A site built mostly from loops gives a binder an awkward mixture to grip: exposed backbone, small polar side chains, acidic groups and scattered hydrophobic surfaces. The LppP/LprE lipoprotein from Rhodococcus posed this problem to a 69-residue helical minibinder. All structures and binding effects described here were computed, not measured.

Target sequence: MKAHVAAFLTVAAATALTGCTGSDNAAESAASPVPQAAAAAEVHSGPCLDLDSALVSDAFATLGNAPGGDPWVPGTASDAAGEDCPTLLWATAETPMGTVSSPTQVLFFHDGTYLGTATAESFADTDVVGSTDTSDSVQYRWLGEQDANCCPSGGPAVVTYSWDGSRVVMEQPLPQEMLDSYK

Starting binder: MTAIDRLVELYRQYEESGSKLEKIAIRLEFRAIVQSMNLEEMDKAIERLREEFPGITDDDHQRFTLRVR

Predicted complex (target, then binder):
């Protein structure tokens, strides 16, 4: 009757004590969560894309020079930080001393790897306007025939670039009116 | 003096300058002028610069006019 309940307590206590006692090395397991959490926090403690890293500088080196013969300069970028980094990260490369009508490139990154540019050609009036874990939305504008360089009337048009598990996919075609504005 | 005449004068001053700070100031004024130009005005400016400065490189041209391709 009630004495058999004490047997359950004995089994539970023995299991707990055996686990704890037989694992003074398992007290190491309790210590492990702290070191493991610190290691995980250390891995994710800074920005998800470090613009000062060799990853980013090597990526920029592959671009060659911006129009006009000067190196591309960093513009805006993914600003996520901490434990949960987006799967698809981005940075823009801008024309130095440029206007909004000077070319921009959008660069993509995943898990410490540079994936390349969003488009083969660079375009003016290009901004990343939204991001999810696996996608980045790029807004394009373009000059109409009578527009001043400061002041595009074309667009906006948004093209979303998504990570499909192995590569970046352009979800919409580039706007034909934009492509025509460069002819 | 027209805007294009001013651009030509600024480019000449840039080529003659030995001062990095002066060259930066010249590029900034050049940029301010080209921001207010439309595509037709830019094409005229490009043509005029090529006429006035036969040795202008494509890189120099693009750097100053901020036009792609």
């Amino acid at each position: 009757m009630k004495a058999h309940v004490a047997a359950f307590l004995t089994v539970a206590a023995a299991t707990a004590l055996t686990g704890c006692t037989g694992s003074d090395n398992a007290a190491e397991s309790a210590a492990s969560p702290v070191p493991q959490a610190a290691a995980a926090a250390e891995v994710h403690s800074g920005p998800c894309l470090d613009l000062d890293s060799a990853l980013v500088s090597d990526a920029f080196a592959t671009l060659g020079n911006a129009p006009g013969g000067d190196p591309w300069v960093p513009g805006t970028a993914s600003d996520a930080a901490g434990e949960d980094c987006p799967t698809l990260l981005w940075a823009t490369a801008e024309t130095p001393m440029g206007t909004v009508s000077s070319p921009t490139q959008v660069l993509f990154f995943h898990d410490g790897t540079y994936l390349g540019t969003a488009t083969a050609e660079s375009f003016a009036d290009t901004d990343v306007v939204g991001s999810t874990d696996t996608s980045d939305s790029v807004q394009y504008r373009w000059l109409g025939e009578q527009d001043a360089n400061c002041c595009p009337s074309g667009g906006p048009a948004v093209v979303t670039y998504s990570w499909d598990g192995s590569r970046v996919v352009m979800e919409q075609p580039l706007p034909q009116e934009m492509l025509d504005s460069y002819k | 003096m027209t805007a294009i005449d001013r651009l030509v004068e600024l480019y000449r001053q840039y080529e003659e300058s030995g001062s990095k700070l002066e060259k930066i100031a010249i590029r900034l004024e050049f940029r301010a002028i080209v921001q207010s130009m439309n595509l037709e005005e830019m094409d005229k400016a490009i043509e005029r610069l090529r006429e006035e400065f036969p040795g202008i490189t494509d890189d120099d041209h693009q750097r100053f006019t901020l036009r792609v391709r």

Initially, the binder's second helix lay along the target's Met97 to Thr99 and hydrogen-bonded to the backbone at Asn149 and Cys150. Its fourth helix met the target's Pro67, Gly68 and Asp70, and its tail reached the target's Tyr182. Each design made one or two swaps in the binder and was compared with the parent, the best design up to that point.

## Design 1: Asn38Glu

Asn38, in the loop after the binder's second helix, rested against the target's Gln146 and Asp147. The swap to glutamate left the predicted hold on the target far looser, and the parent was kept. No reliable bound arrangement emerged. The new negative charge was probably repelled by the target's Asp147 and nearby Glu145.

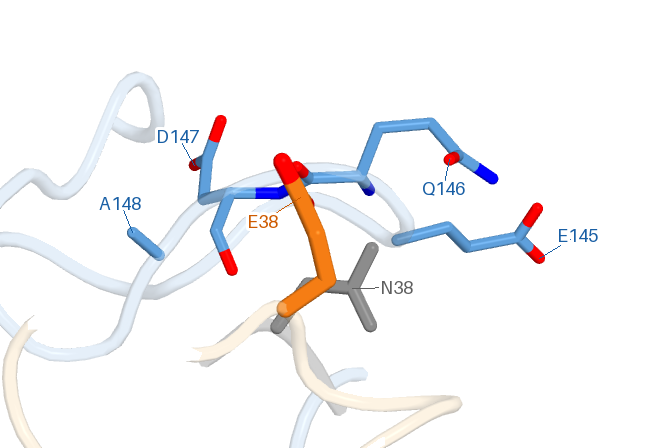
Asn38Glu overlaid on the parent's pose near target Glu145 to Ala148, with the old side chain gray, the new one orange and target residues blue. Each close-up shows one of several predicted models, with close polar atoms joined by dashes; the discussion ignores those that don't recur across predictions.

## Design 2: Arg69Ile

The binder's last residue, Arg69, only grazed the target's Tyr182. Predicted binding under Arg69Ile was essentially preserved, and the swap was not adopted. Isoleucine settled against that tyrosine, while binder Leu39 lost contact with target Leu143. The two changes may have offset each other.

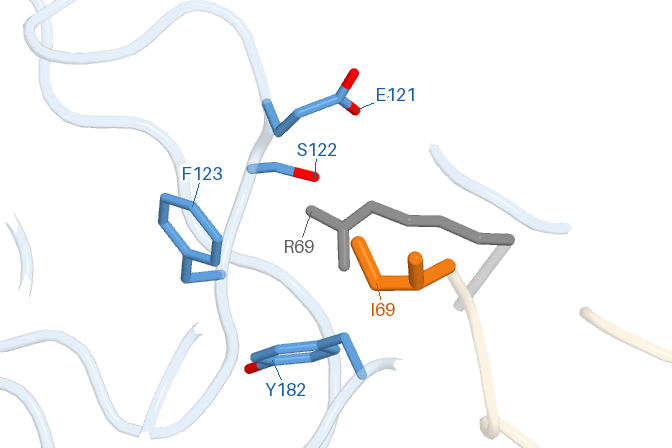
Arg69Ile with target Glu121, Ser122, Phe123 and Tyr182.

## Design 3: Asn38Ser and Leu39Asn

Asn38 touched the target's Gln146 and Asp147, and Leu39, opening the third helix, touched its Leu143. Together the swaps seemed to hurt modelled binding, so neither was kept. The binder's placement became uncertain. Either shortening residue 38 or putting a polar amide opposite a leucine could have been responsible.

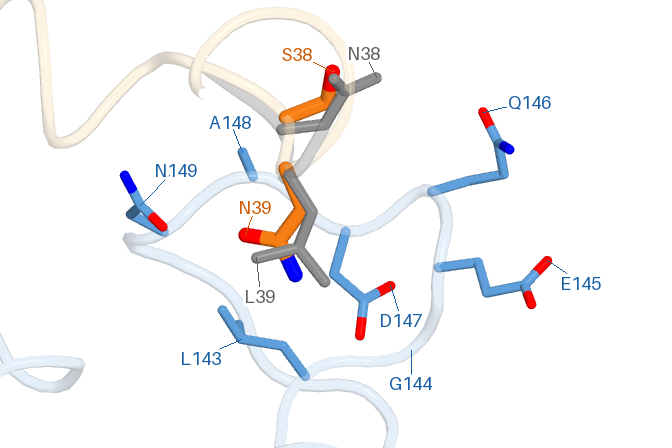
Asn38Ser and Leu39Asn overlaid on the parent's pose beside target Leu143 to Asn149.

## Design 4: Arg31Met and Glu41Asp

Arg31, on the second helix, hydrogen-bonded to the backbone of target Gly98; Glu41, on the third, had no consistent partner. With both swaps applied, expected binding was reduced, and the parent stayed. No dependable complex was obtained. Methionine could not supply arginine's hydrogen bond, and aspartate suits a helix less well than glutamate, but neither explanation could be singled out.

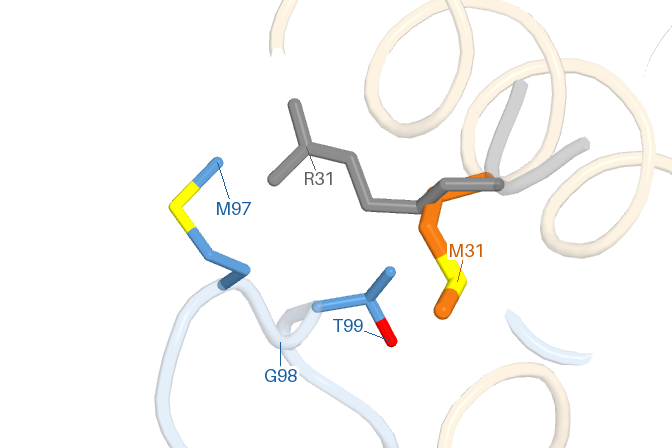
Arg31Met with target Met97, Gly98 and Thr99.

## Design 5: Leu39Thr and Asp59Glu

Leu39 lay against the target's Leu143, and Asp59, on the fourth helix, against its Gly68. These swaps left the computed hold much looser and were discarded. The binder found no convincing position. Threonine offered less hydrophobic surface, and the longer glutamate may have brought its charge nearer the target's Asp70; their effects were not separated.

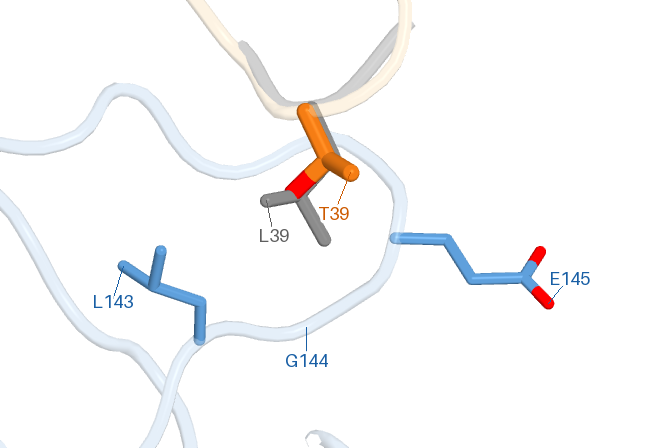
Leu39Thr overlaid on the parent's pose near target Leu143, Gly144 and Glu145.

## Design 6: Arg27Phe and Arg63Ile

Both arginines formed salt bridges with the target's Asp70. Arg27, on the second helix, also touched target Met97, while Arg63, on the fourth, hydrogen-bonded to the backbone of target Gly68. Predicted binding under the pair was impaired, and the parent remained. No trustworthy pose resulted. Removing both positive charges at once may have left the target's aspartate facing a nonpolar surface.

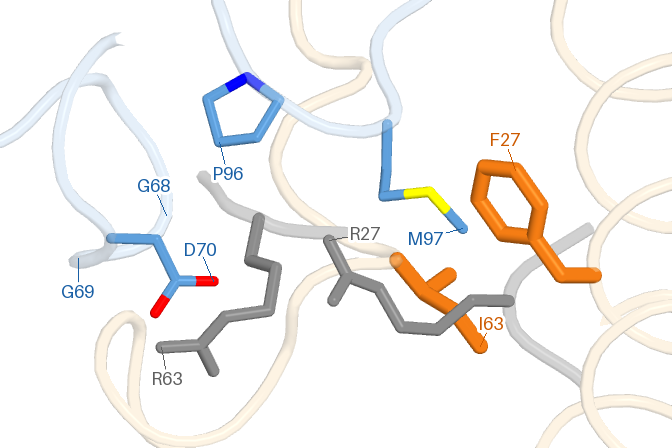
Arg27Phe and Arg63Ile with target Gly68, Gly69, Asp70, Pro96 and Met97.

## Design 7: Ser36Met

Ser36, at the end of the second helix, merely brushed the target's Ala148. The swap appeared to help modelled binding, and this design became the parent. Methionine reached the target's Cys150, although binder Leu39 slipped away from target Leu143. A long, flexible, nonpolar side chain probably covered surface that serine was too short to reach.

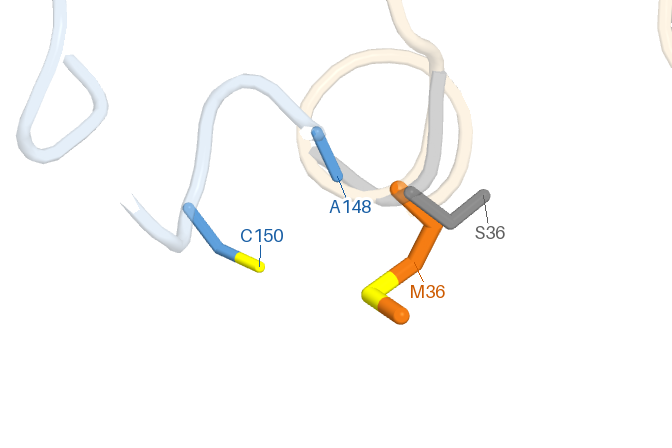
Ser36Met with target Ala148 and Cys150.

## Design 8: Leu28Lys

Leu28, on the second helix, leaned on the target's Met97. With lysine in its place, predicted binding was reduced, and the swap was dropped. Lys28 made no lasting contact. Its charged tip presumably favored water over the hydrophobic methionine.

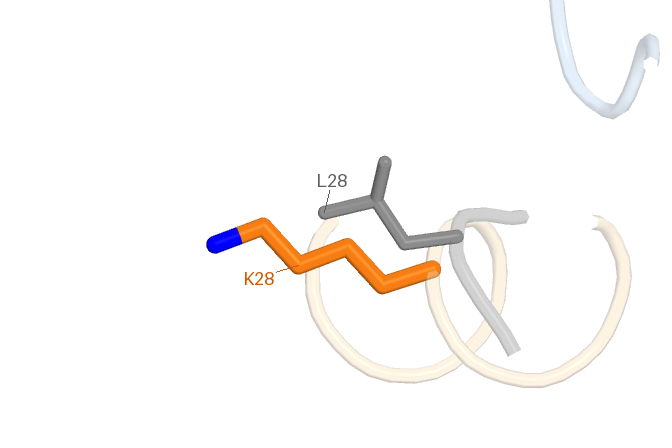
Leu28Lys, with the parent overlaid on the new pose and no target residue close enough to draw.

## Design 9: Leu28Ser and Arg31Asn

Leu28 touched the target's Met97, while Arg31 lay on target Gly98 and hydrogen-bonded to the backbone of both residues. The swaps left the expected hold looser and were not retained. Ser28 lost touch with the target, Asn31 met target Thr99, and the binder shifted, breaking its Arg27 salt bridge to target Asp70. Two smaller, polar side chains may have seated the helix less well.

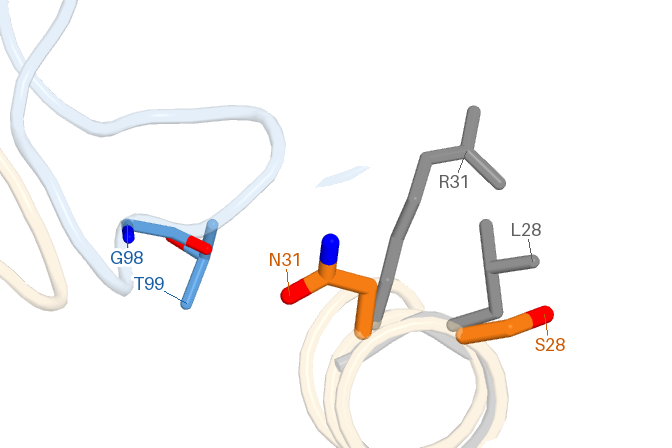
Leu28Ser and Arg31Asn near target Gly98 and Thr99, with the parent overlaid on the new pose.

## Design 10: Glu29Lys and Thr65Gly

Neither Glu29, on the second helix, nor Thr65, in the tail, contacted the target consistently. Predicted binding under these swaps was greatly improved, and both were carried forward. Lys29 still had no partner, and Gly65 only skimmed target Asn149, so their own contacts did not explain the gain.

Elsewhere, binder Gln35 gained hydrogen bonds to target Ser101 and Asn149, Arg31 exchanged target Gly98 for Ser102, and Val34 lost its backbone bond to target Asn149. Glycine may have let the tail relax, or lysine may have suited the acidic target better.

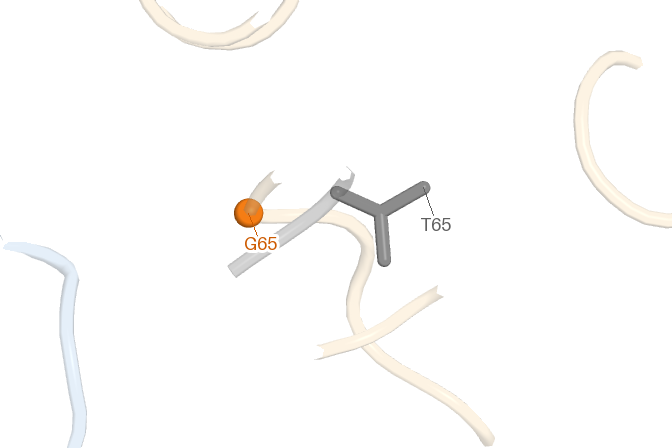
Thr65Gly, with no target residue close enough to draw.

## Design 11: Arg31Met and His61Leu

Arg31 now hydrogen-bonded to the target's Ser102 and Met97 backbone; His61, on the fourth helix, had no regular partner. The pair seemed to help computed binding and gave the next parent. Met31 lay across target Gly98 and Thr99, and binder Gln35 gained a hydrogen bond to that threonine. Leu61 made no steady contact, and Leu28 left target Met97.

Methionine plausibly fitted the flat glycine surface. Yet Arg31Met had also appeared in the less favorable design 4, so its value may have depended on the accompanying swaps, and Leu61 may have contributed indirectly.

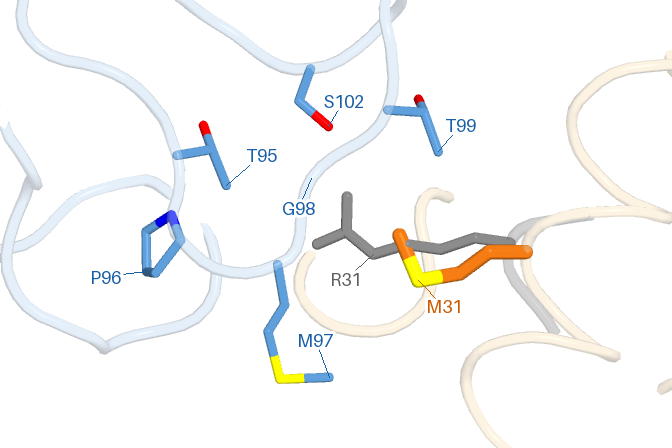
Arg31Met with target Thr95 to Thr99 and Ser102.

## Design 12: Asn38Asp and Arg63Pro

Asn38 touched target Gln146, while Arg63 bonded to target Asp70 and the Gly68 backbone. With both swaps applied, predicted binding was sharply reduced, and the parent was kept. Asp38 still met Gln146, but Pro63 only rested on target Pro67 and Gly68, without polar bonds. An acid beside the acidic loop and a proline within a helix were both plausible liabilities.

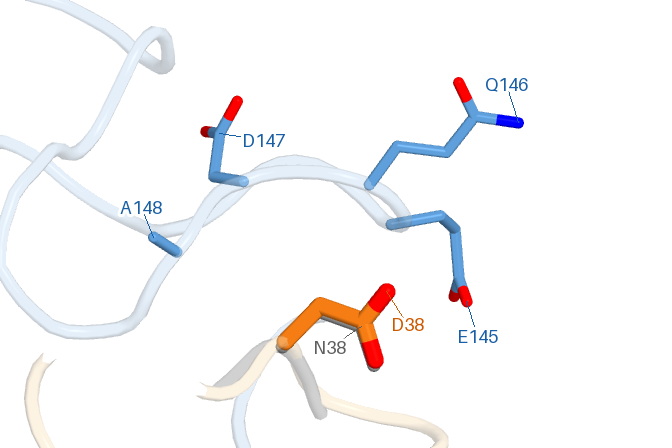
Asn38Asp with target Glu145 to Ala148.

## Design 13: Gln35Ile and Asn38Glu

Gln35 hydrogen-bonded to the target's Thr99, Ser101 and Asn149, and Asn38 touched its Gln146. The swaps left the modelled hold far looser and were set aside. Ile35 kept the backbone bonds to target Asn149 and Cys150 and touched target Val100, but could not replace the amide's hydrogen bonds. Glu38 lay against target Asp147. Because Asn38Glu alone had been very unfavorable, isoleucine's share was unclear.

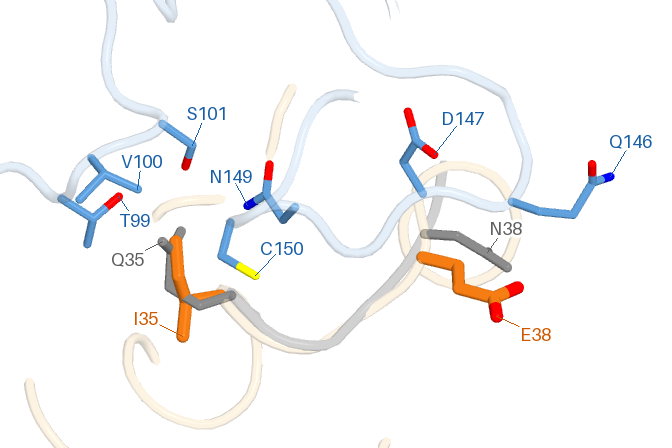
Gln35Ile and Asn38Glu with target Thr99 to Ser101, Gln146, Asp147, Asn149 and Cys150.

## Design 14: Met37Ala and Arg67Leu

Met37, in the loop after the second helix, made a backbone hydrogen bond with target Asn149. Arg67, in the tail, lay against target Leu143 and Tyr182. Expected binding under the pair was impaired, and neither was kept. Ala37 preserved the backbone bond, but Leu67 had no stable contact. Leucine may have lacked the necessary reach, though losing the methionine could also have mattered.

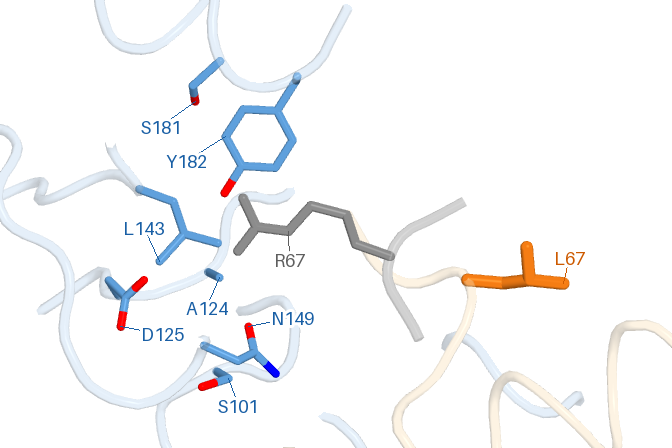
Arg67Leu with target residues including Asp125, Leu143, Asn149 and Tyr182.

## Design 15: Gln35Arg and Asp59Asn

Gln35 linked the target's Thr99, Ser101 and Asn149, while Asp59 touched its Gly68. The swaps appeared to hurt predicted binding, leaving the parent unchanged. Asn59 kept its contact. Arg35 retained the backbone bonds but lost glutamine's side-chain hydrogen bonds, and binder Met31 left target Gly98. Arginine was probably too long for this site and, unlike glutamine, could only donate hydrogen bonds.

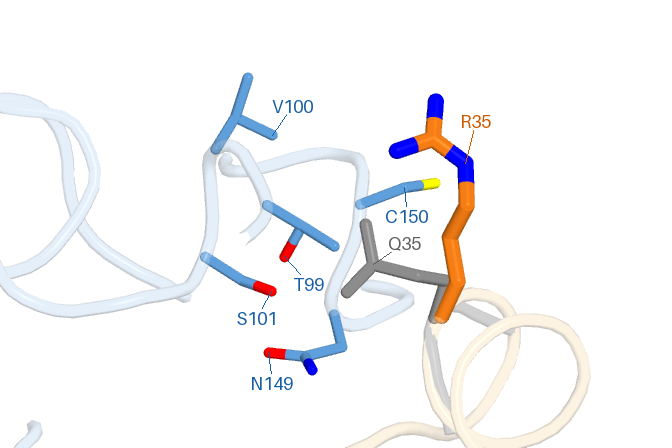
Gln35Arg with target Thr99, Val100, Ser101, Asn149 and Cys150.

## Design 16: Asp59Asn and Arg63Met

Both old residues touched target Gly68, and Arg63 also bonded to its backbone and to target Asp70. With the swaps applied, computed binding was roughly maintained, and the parent stayed. Asn59 remained on Gly68, whereas Met63 scarcely reached it. The salt bridge was evidently dispensable here, perhaps because removing the binder's negative charge at 59 compensated.

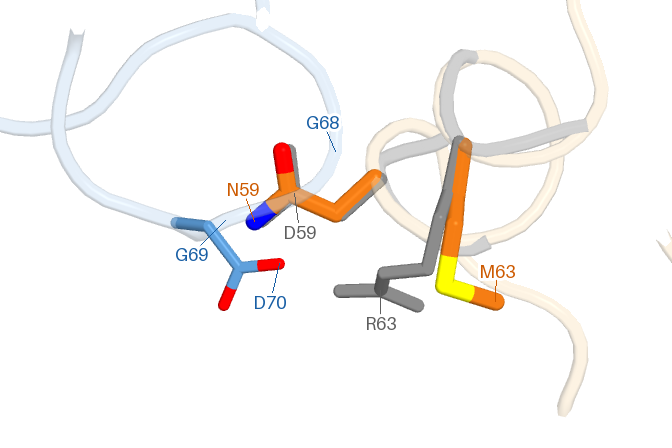
Asp59Asn and Arg63Met with target Gly68, Gly69 and Asp70.

## Design 17: Arg67Trp

Arg67 lay against the target's Leu143 and Tyr182. The swap to tryptophan left the predicted hold much looser and was not adopted. The ring met target Pro67 and Pro103 instead, and the binder's hydrogen bonds from Gln35 to target Asn149 and from Arg69 to target Lys183 disappeared. As with leucine, a nonpolar replacement missed the original partners, suggesting that arginine's reach, and possibly its charge, mattered.

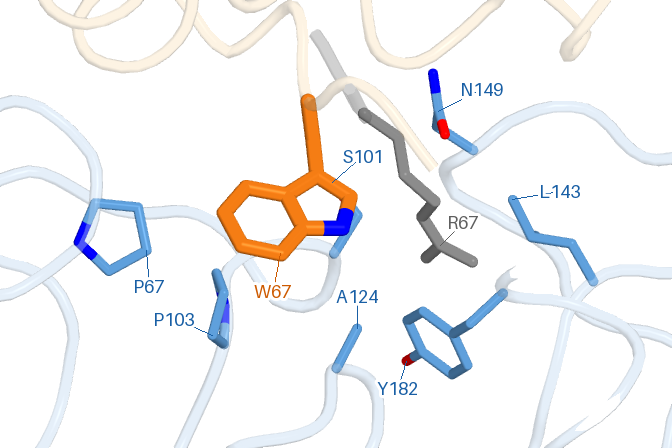
Arg67Trp with target residues including Pro67, Pro103, Leu143 and Tyr182.

## Design 18: Asp59Asn and Arg69Asp

Asp59 touched target Gly68. Arg69 now rested on target Tyr182 and Lys183 and hydrogen-bonded to the latter's backbone. Modelled binding under the pair was impaired, and the parent was kept. Asn59 held its contact, but Asp69 made only glancing ones. Since isoleucine had been tolerated at 69 earlier, aspartate's shortness or negative charge was the likelier fault.

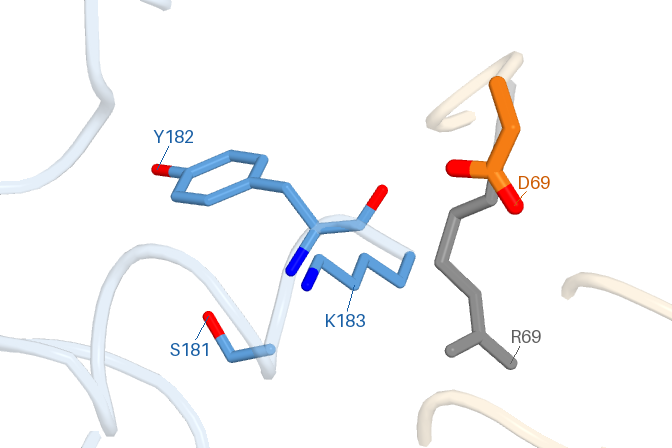
Arg69Asp with target Ser181, Tyr182 and Lys183.

## What the predictions favored

Design 11 was the best overall. It carried Glu29Lys, Arg31Met, Ser36Met, His61Leu and Thr65Gly, had a confidently modelled interface, and was predicted to bind far better than the starting binder.

Final binder: MTAIDRLVELYRQYEESGSKLEKIAIRLKFMAIVQMMNLEEMDKAIERLREEFPGITDDDLQRFGLRVR

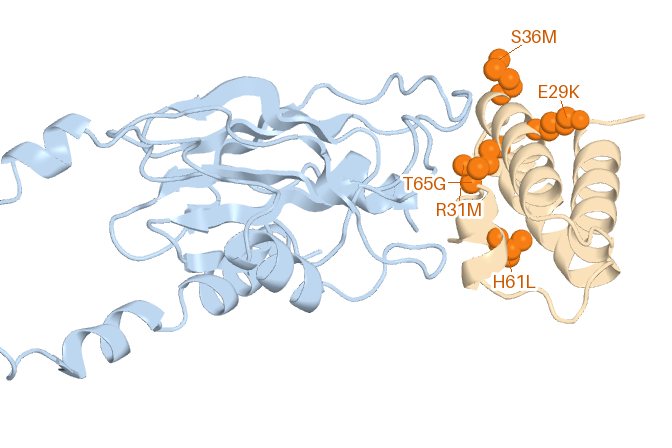
The final complex, with the target pale blue, the binder pale orange and side chains that differ from the start shown as orange spheres.

At the center, the predictions favored glutamine at binder position 35, bonding to target Thr99, Ser101 and Asn149, supported by backbone pairing from positions 35 and 37. Around it they favored nonpolar surface: Ile24 and the stem of Arg27 on target Met97, Met31 on Gly98 and Thr99, Leu39 on Leu143, and Met42 on Asn149. Methionine at 36 was the only gain isolated to one swap, although its contact did not persist. Lys29, Leu61 and Gly65 arrived in pairs of swaps, without clear contacts of their own.

At the edges, the models preferred neutral Asn38 beside the target's acidic loop, long Arg67 against its Leu143 and Tyr182, and a sizeable side chain at 69. Binder positions 59, 62 and 63 covered the target's Pro67 to Asp70 loop and allowed some variation.

The predictions argued most clearly against an acid at 38, tryptophan at 67 and lysine at 28. Paired swaps also cautioned against replacing Gln35, a polar residue at 39, proline at 63, aspartate at 69, and removing Arg27 and Arg63 together.